Substitutions in a minibinder against a Bacillota aldo/keto reductase

The target was an aldo/keto reductase from Bacillota, possibly just one domain of the enzyme. Its binding site centred on a strand with backbone groups available for pairing, flanked by hydrophobic side chains, a helix and several acidic residues.

Target sequence: MEYRILGRTGIKVSAIGIGGEGFEKKSYEDCQAIIDCAFKEGINFIDIYNSNPEVRNNVGKALRKYPRRSFVIEGHLCSTWDDGQYRRTRNFDETVNSFEDLLTRMQLDYVDVGMIHYVDEQKDFDTIFAGEIIKYANELKEKGLIKAIGISNP

Starting 87-residue minibinder: MEDDLEVYSFPFELNIEKSDEEVLEDLDEALEDYIEDAGIDDEEIIEELKEFVDLISDDLIRLKKKFKKVVPNASIVKFIPKYIKNR

Co-folded model of the target and the binder:
Amino acid sequence: MEYRILGRTGIKVSAIGIGGEGFEKKSYEDCQAIIDCAFKEGINFIDIYNSNPEVRNNVGKALRKYPRRSFVIEGHLCSTWDDGQYRRTRNFDETVNSFEDLLTRMQLDYVDVGMIHYVDEQKDFDTIFAGEIIKYANELKEKGLIKAIGISNP
Amino acid sequence: MEDDLEVYSFPFELNIEKSDEEVLEDLDEALEDYIEDAGIDDEEIIEELKEFVDLISDDLIRLKKKFKKVVPNASIVKFIPKYIKNR
């Protein structure tokens, strides 16, 4: 398994992670088995891209048998779960509610990376950086609820 | 900027019932789809991503064999190859 350091954070990540979508419609027992196998084989990174509450619950439960510093969680800002579906949002209240739900359901005191994806190059980028979302991300980092802010193009 | 890194990541659907060759073909296709969808046109980055996929290919085949033993009712696992370029 290849590993890289995530920028200046000192966070070591495996070259292959597990995506949160892979846990959808699976039992807790299947989610536990997937995580156990992944971590045994050297994966240390889970990207909870989807805001699916049941995935958050199952993965959160599965992670409790592992030391918190042994794994890396990427949570997404600007994602929400609405009417049984993932939805991207730029709404501040939805962003805050979804991130608080992430920590609560996964029983985490923090996530390692708070990711923001932009889809319309300059326009979407300007909206994120002119608005409350980046201010919120910086507050989360200051409080230690995220360790790093990630900004990337999908 | 606080971080001098470029992160290139894409979802890959590993079907544990496929042959090793078919899985590697799926991985190449997933990379090509990602390059197109992300609008990546830098030839150096494209070549680096192809080299990265080759680098992780043995790991993915090993993961396929391991997951086949522990997830008998699921033929598909979502992986995220993540290429991190430090600059």

All structures and outcomes described here were model predictions, and experiments might show different effects on binding.

In the starting design, K78, I80 and K82 of binder strand 3 formed backbone hydrogen bonds with target G19, G17 and A15, respectively. Binder F79 rested against target I16, I18 and I43, while binder helix 2 covered target I16 and the neighbouring helix. Each variant was built on the working design, meaning the best so far, and compared with it.

The first variant combined D59F with F79S and ranked worse. In helix 2, the new phenylalanine packed against target M1, I16, E41 and I43, where aspartate had made little contact. Serine at 79, however, gave up the packing against target I16, I18 and I43. The loss in this hydrophobic patch probably outweighed the gain beside it.

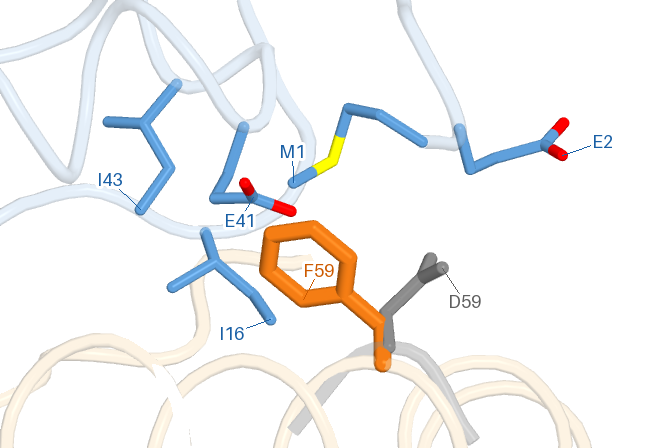
D59F, with the old side chain in gray, the new one in orange, and target M1, E2, I16, E41 and I43 in blue. Dashes in these pictures mark polar contacts in a single prediction; a bond that most other predictions lack is treated as absent in the text.

With D59Y and L63F, the design ranked far worse. Tyrosine 59 packed only on target M1. Leucine 63, also in helix 2, had lain against target I16, E41 and I43, whereas phenylalanine traded the isoleucines for C37 and A38. Binder F67 lost target A38 and binder F79 lost target I18, suggesting that the ring disturbed its neighbours.

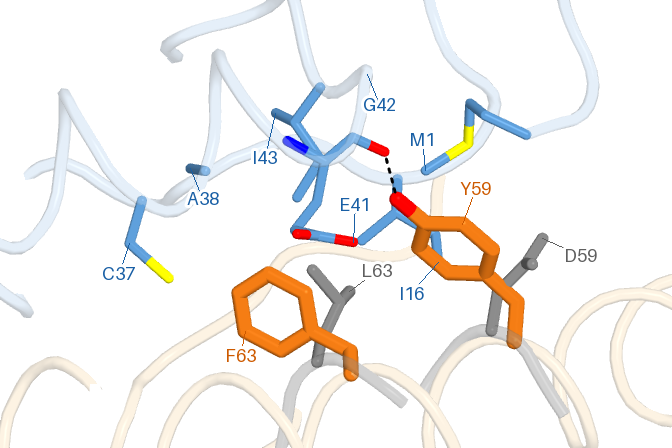
L63F and D59Y among target M1, I16, C37, A38, E41 and I43.

The strand 3 substitutions F79L and I80P ranked worse together. Leucine only grazed the target isoleucines that phenylalanine had covered, so hydrophobic character alone may have been insufficient. Proline retained a backbone hydrogen bond to target G17 and packed along G17 to G19, although its constrained backbone and missing amide hydrogen generally suit strands poorly.

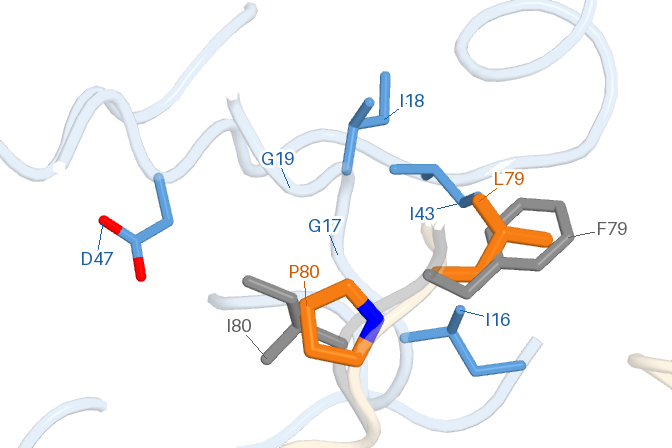
I80P and F79L beside target I16, G17, I18, G19 and I43.

A variant carrying E2D and I80T ranked worse. Neither acidic residue at binder loop position 2 held a lasting contact. Threonine 80 kept the backbone bond to target G17 but no longer packed on G19, and binder F79 lost target I18. Thinner packing along the strand seemed the likelier cause.

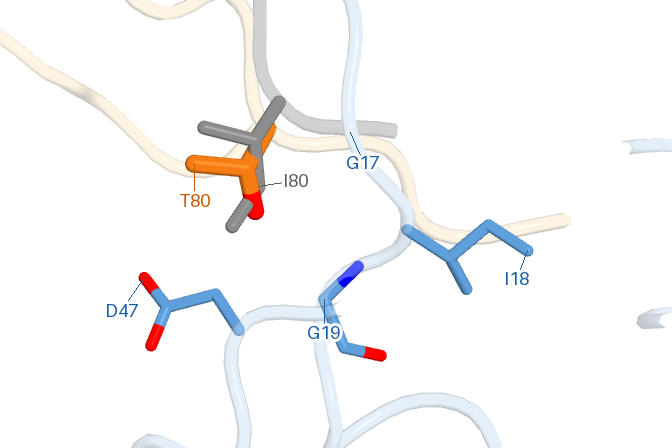
I80T opposite target G17, I18, G19 and D47.

Pairing L63M with I80H gave a worse ranking. Methionine preserved the contacts of leucine and added target M1. Histidine kept those of isoleucine, reached target Y49 and hydrogen-bonded to target E21 and D47. These gains did not explain the result, and showed that a busier interface need not rank better.

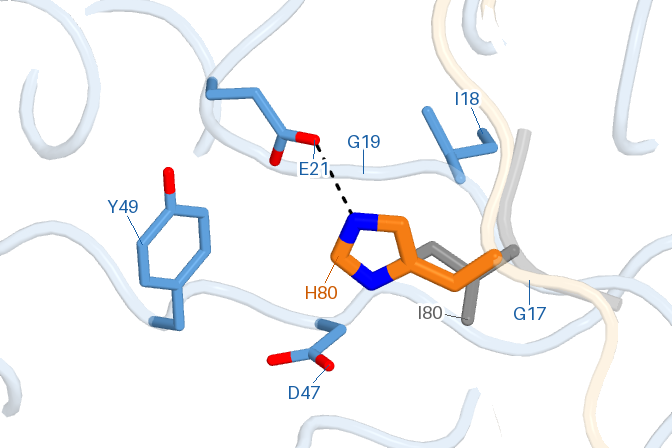
I80H with target G17, G19, E21, D47 and Y49.

The loop substitutions E2F and A74T ranked better, and both entered the working design. Binder E2 had lacked a steady partner, while phenylalanine lightly touched target I149. Threonine 74 packed against target K26, which alanine had only brushed. A nonpolar ring near a hydrophobic residue and a slightly fuller side chain at 74 were both plausible benefits, but their effects could not be separated.

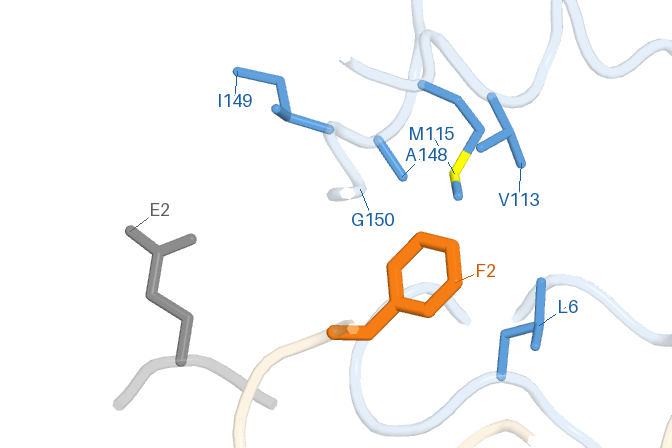
E2F near target L6, V113, M115 and I149, with the old binder superimposed on the new pose.

Introducing I56Y and I80Y made the design rank far worse. In helix 2, tyrosine 56 kept target I16, added A15 and hydrogen-bonded to target E2. Tyrosine 80 retained the backbone pairing and hydrogen-bonded to target E21, while binder V71 lost target A33. The rigid rings may have fitted less comfortably than isoleucine, though the contacts gave little sign of so large a decline.

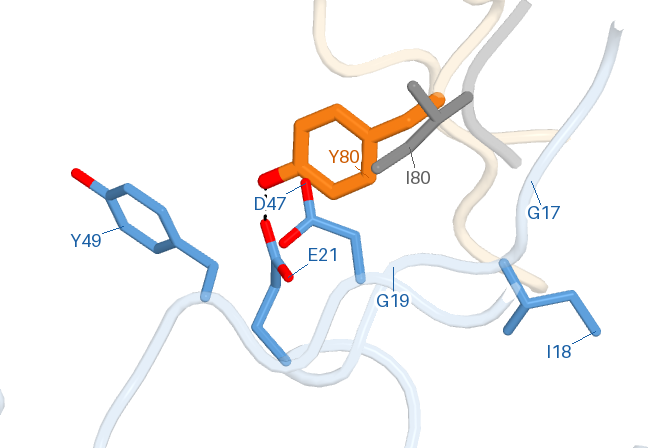
I80Y beside target G17, G19, E21, D47 and Y49.

F2M with K78L ranked about the same, so neither was kept. Methionine packed on target F129, I134, I149 and I151, well beyond the light touch of phenylalanine. Leucine 78 met target I16 but lacked lysine's backbone bond to G19 and salt bridge to E21. The binder also shifted, and gains in the loop may have offset losses in the strand.

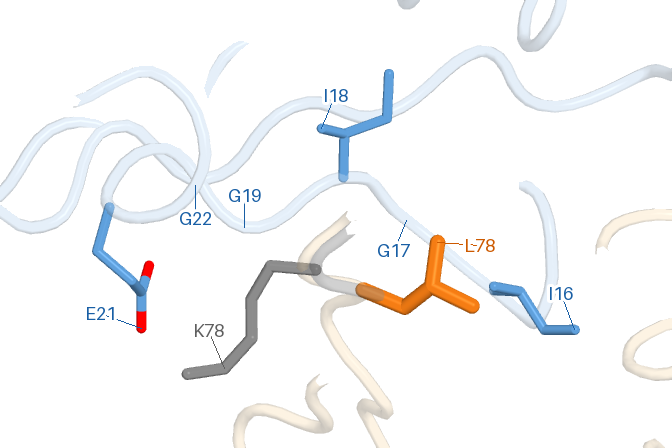
K78L with target I16, G19, E21 and G22.

The combination of V71I and F79W ranked worse. Binder loop residue 71 exchanged target A33 for I34. Tryptophan 79, despite its size, packed only on target I16 and lost I18 and I43. The patch appeared to favor a particular shape over simply more aromatic surface.

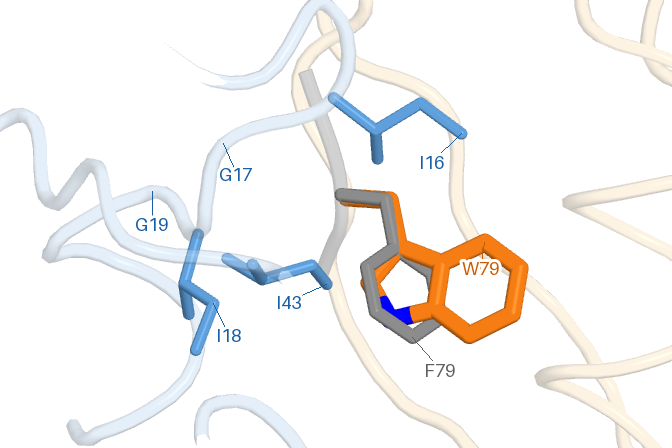
F79W beside target I16, I18 and I43.

When L63F was combined with I84F, the ranking was far worse. This time phenylalanine 63 kept the leucine's partners and added target M1. In strand 3, phenylalanine 84 kept target L6 and gained V13, but lost both packing and a backbone hydrogen bond with R4. That loss may have mattered, although a second large decline with L63F also cast suspicion on the ring at 63.

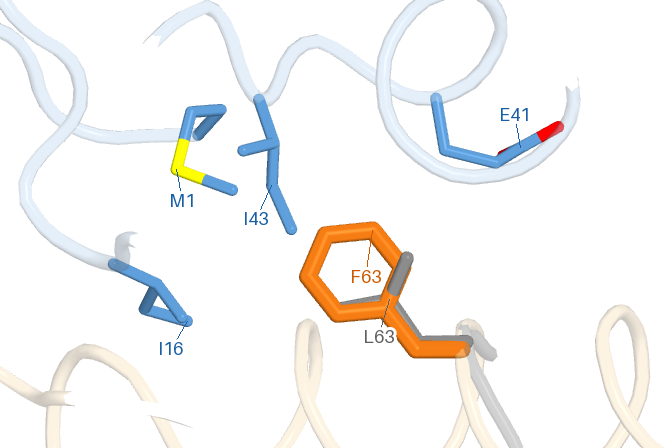
L63F among target M1, I16, E41 and I43.

I80R and K82N left the ranking essentially unchanged and were not adopted. Both positions kept their backbone pairing. Arginine formed salt bridges with target E21 and D47, while the bridges from binder K82 to target E74 and from binder K78 to target E21 disappeared. A flexible, positive side chain seemed tolerable near these acids, perhaps because new charge pairs replaced the old.

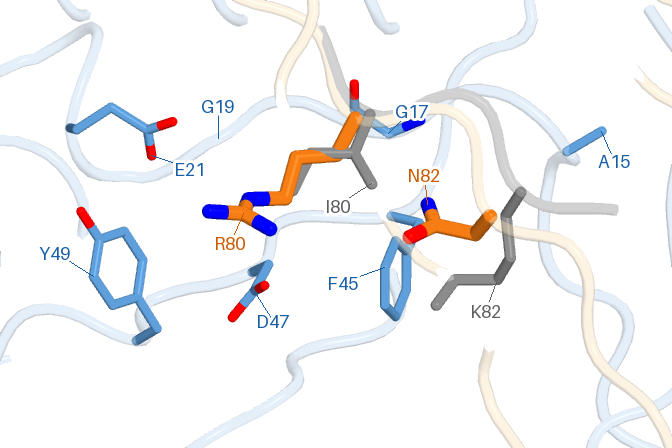
I80R and K82N with target A15, G17, E21, F45 and D47.

The variant with R62Y and I80Y ranked far worse. In helix 2, arginine 62 had engaged target E41 through a salt bridge and a hydrogen bond to its backbone, whereas tyrosine merely packed against it. Tyrosine 80 again hydrogen-bonded to target E21, and binder T74 lost target K26. Either the missing charge pair or the ring at 80 could have been responsible.

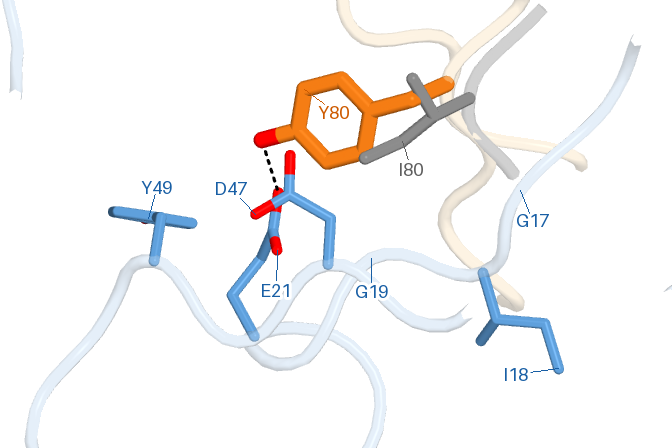
I80Y opposite target G17, I18, G19 and E21.

No clear change in rank followed A38V and L55R, and the working design stayed as it was. Valine 38 in helix 1, like alanine, scarcely reached target P154. Arginine 55 turned a marginal contact with target E2 into a salt bridge but also approached target R4, so attraction and repulsion may have cancelled.

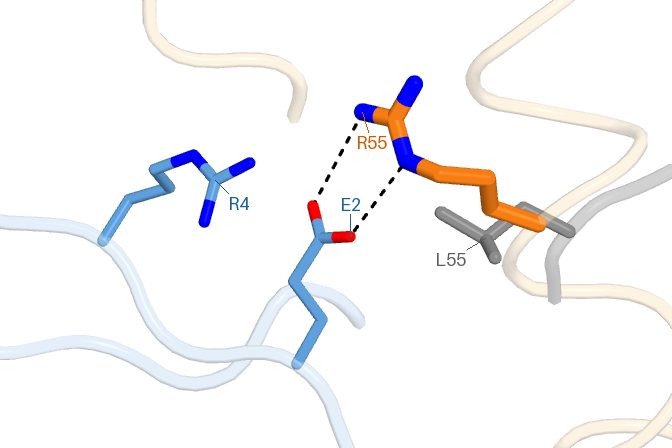
L55R near target E2 and R4.

Together, K78P and N86T ranked worse. Proline packed on target I18, G22, F23 and I34, but forfeited the backbone bond to G19 and the salt bridge to E21. Threonine 86, in the terminal loop, only skimmed target G7, where asparagine had made no steady contact. The added packing apparently failed to compensate for placing proline in a paired strand.

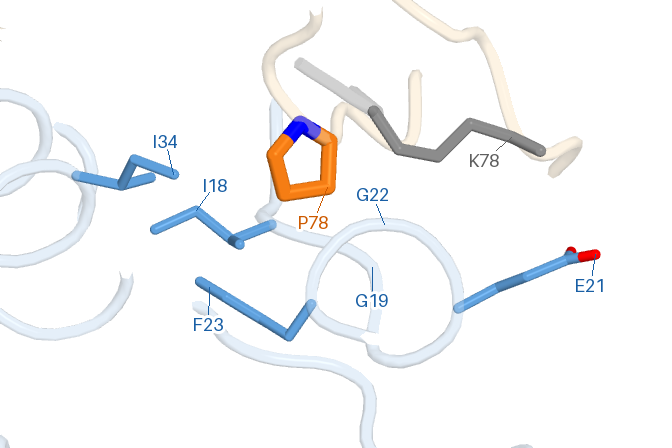
K78P among target I18, G19, E21, G22, F23 and I34.

A worse ranking came from A38M with F79R. Residue 38 remained at the fringe of the interface. Arginine 79 left the target isoleucines for Y49 and a salt bridge with D47, the binder moved, and binder I80 lost its packing on target G19. The new charge pair was probably a poor exchange for filling the hydrophobic patch.

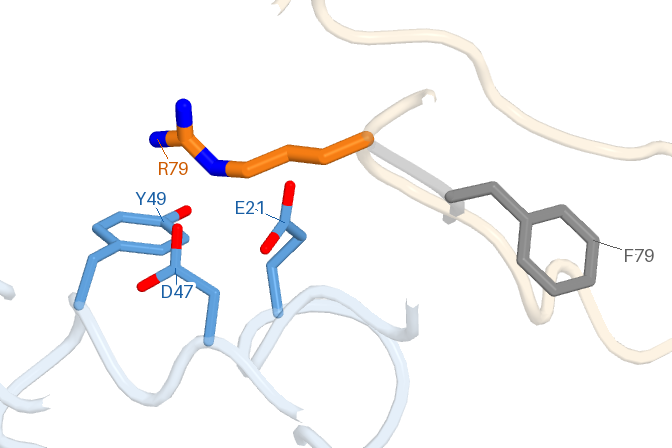
F79R near target E21, D47 and Y49, with the old binder superimposed on the new pose.

The design bearing F2L and F52Y ranked worse. Leucine 2 packed on target I149 and I151, and tyrosine 52 in helix 2 stayed against target A15 while adding a hydrogen bond to its backbone. However, the binder shifted, its F79 lost target I43, and its R62 lost the bond to the target E41 backbone. The local gains may have come at the expense of the overall fit.

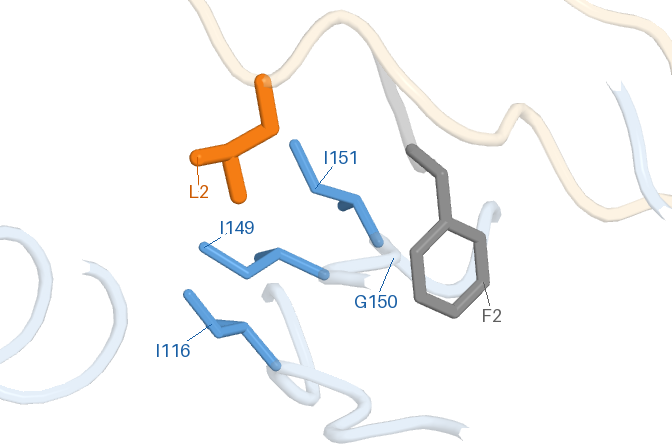
F2L near target I116, I149 and I151, with the old binder superimposed on the new pose.

M1K and P81E yielded a variant that ranked worse. Both binder positions had only glancing contacts before and after. The binder nevertheless moved, separating its L5 from target G7 and its L60 from target I16. Proline 81 may have helped shape strand 3, but the direct contacts left the cause unclear.

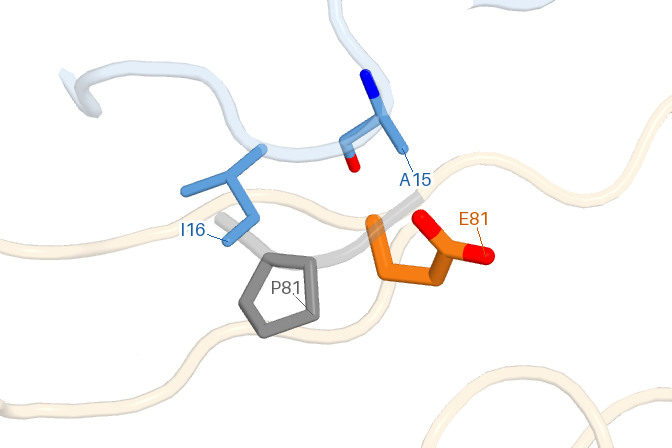
P81E beside target A15 and I16.

With L5S and V70A, the design ranked better, and both were carried forward. Leucine 5 had packed on target L6 and G7, whereas serine hydrogen-bonded to the G7 backbone. Alanine 70 in helix 2 maintained the contact with target C37, and binder N86 gained hydrogen bonds to the backbone of target I5 and G7. A small polar residue may have suited this target loop, although neither substitution was tested alone.

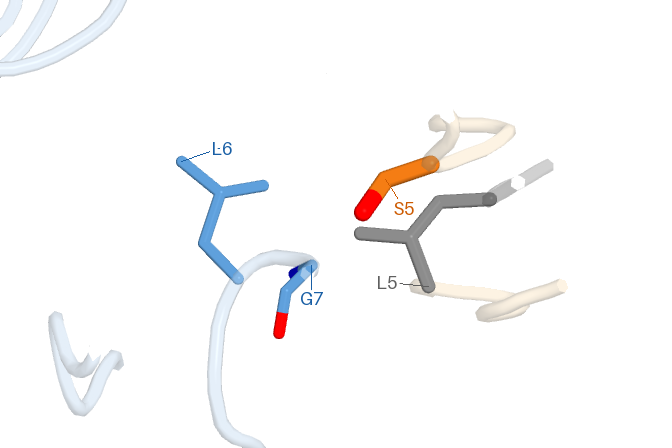
L5S beside target L6 and G7.

This variant was the best overall. It carried E2F, L5S, V70A and A74T, ranked far better than the starting design, and had a confidently predicted interface.

Final sequence: MFDDSEVYSFPFELNIEKSDEEVLEDLDEALEDYIEDAGIDDEEIIEELKEFVDLISDDLIRLKKKFKKAVPNTSIVKFIPKYIKNR

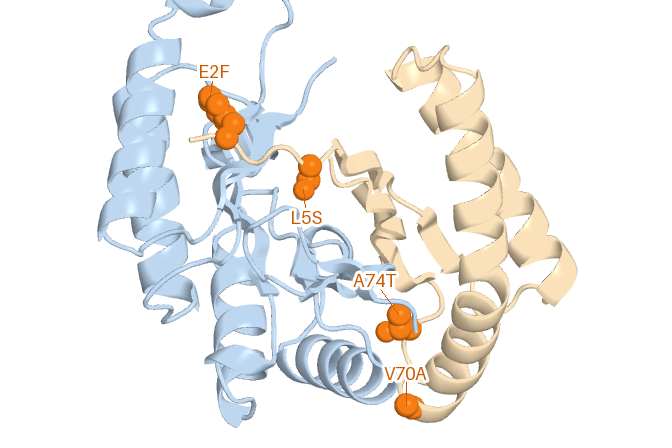
The final complex, with the target in pale blue, the binder in pale orange and the side chains that differ from the start as orange spheres.

The predictions favored a binder that paired its backbone at 78, 80 and 82 with target G19, G17 and A15, and covered the patch of target I16, I18 and I43. Phenylalanine appeared to suit binder position 79, since variants with serine, leucine, tryptophan or arginine there all ranked worse. Aliphatic I56, L60 and L63 completed the cover, and binder F67 lay against the target helix. Positive side chains at binder 62 and 82 complemented target E41 and E74, while position 80 accommodated isoleucine or, alongside K82N, arginine.

The predicted gains came at the margins, from phenylalanine at binder 2 with threonine at 74, and from serine at 5 with alanine at 70. Because substitutions came in pairs, individual preferences remained inferences. Within that limit, the predictions argued most strongly against phenylalanine at 63 and tyrosine at 80, and also against proline at 78 or 80 and against trading the central hydrophobic packing for new contacts elsewhere.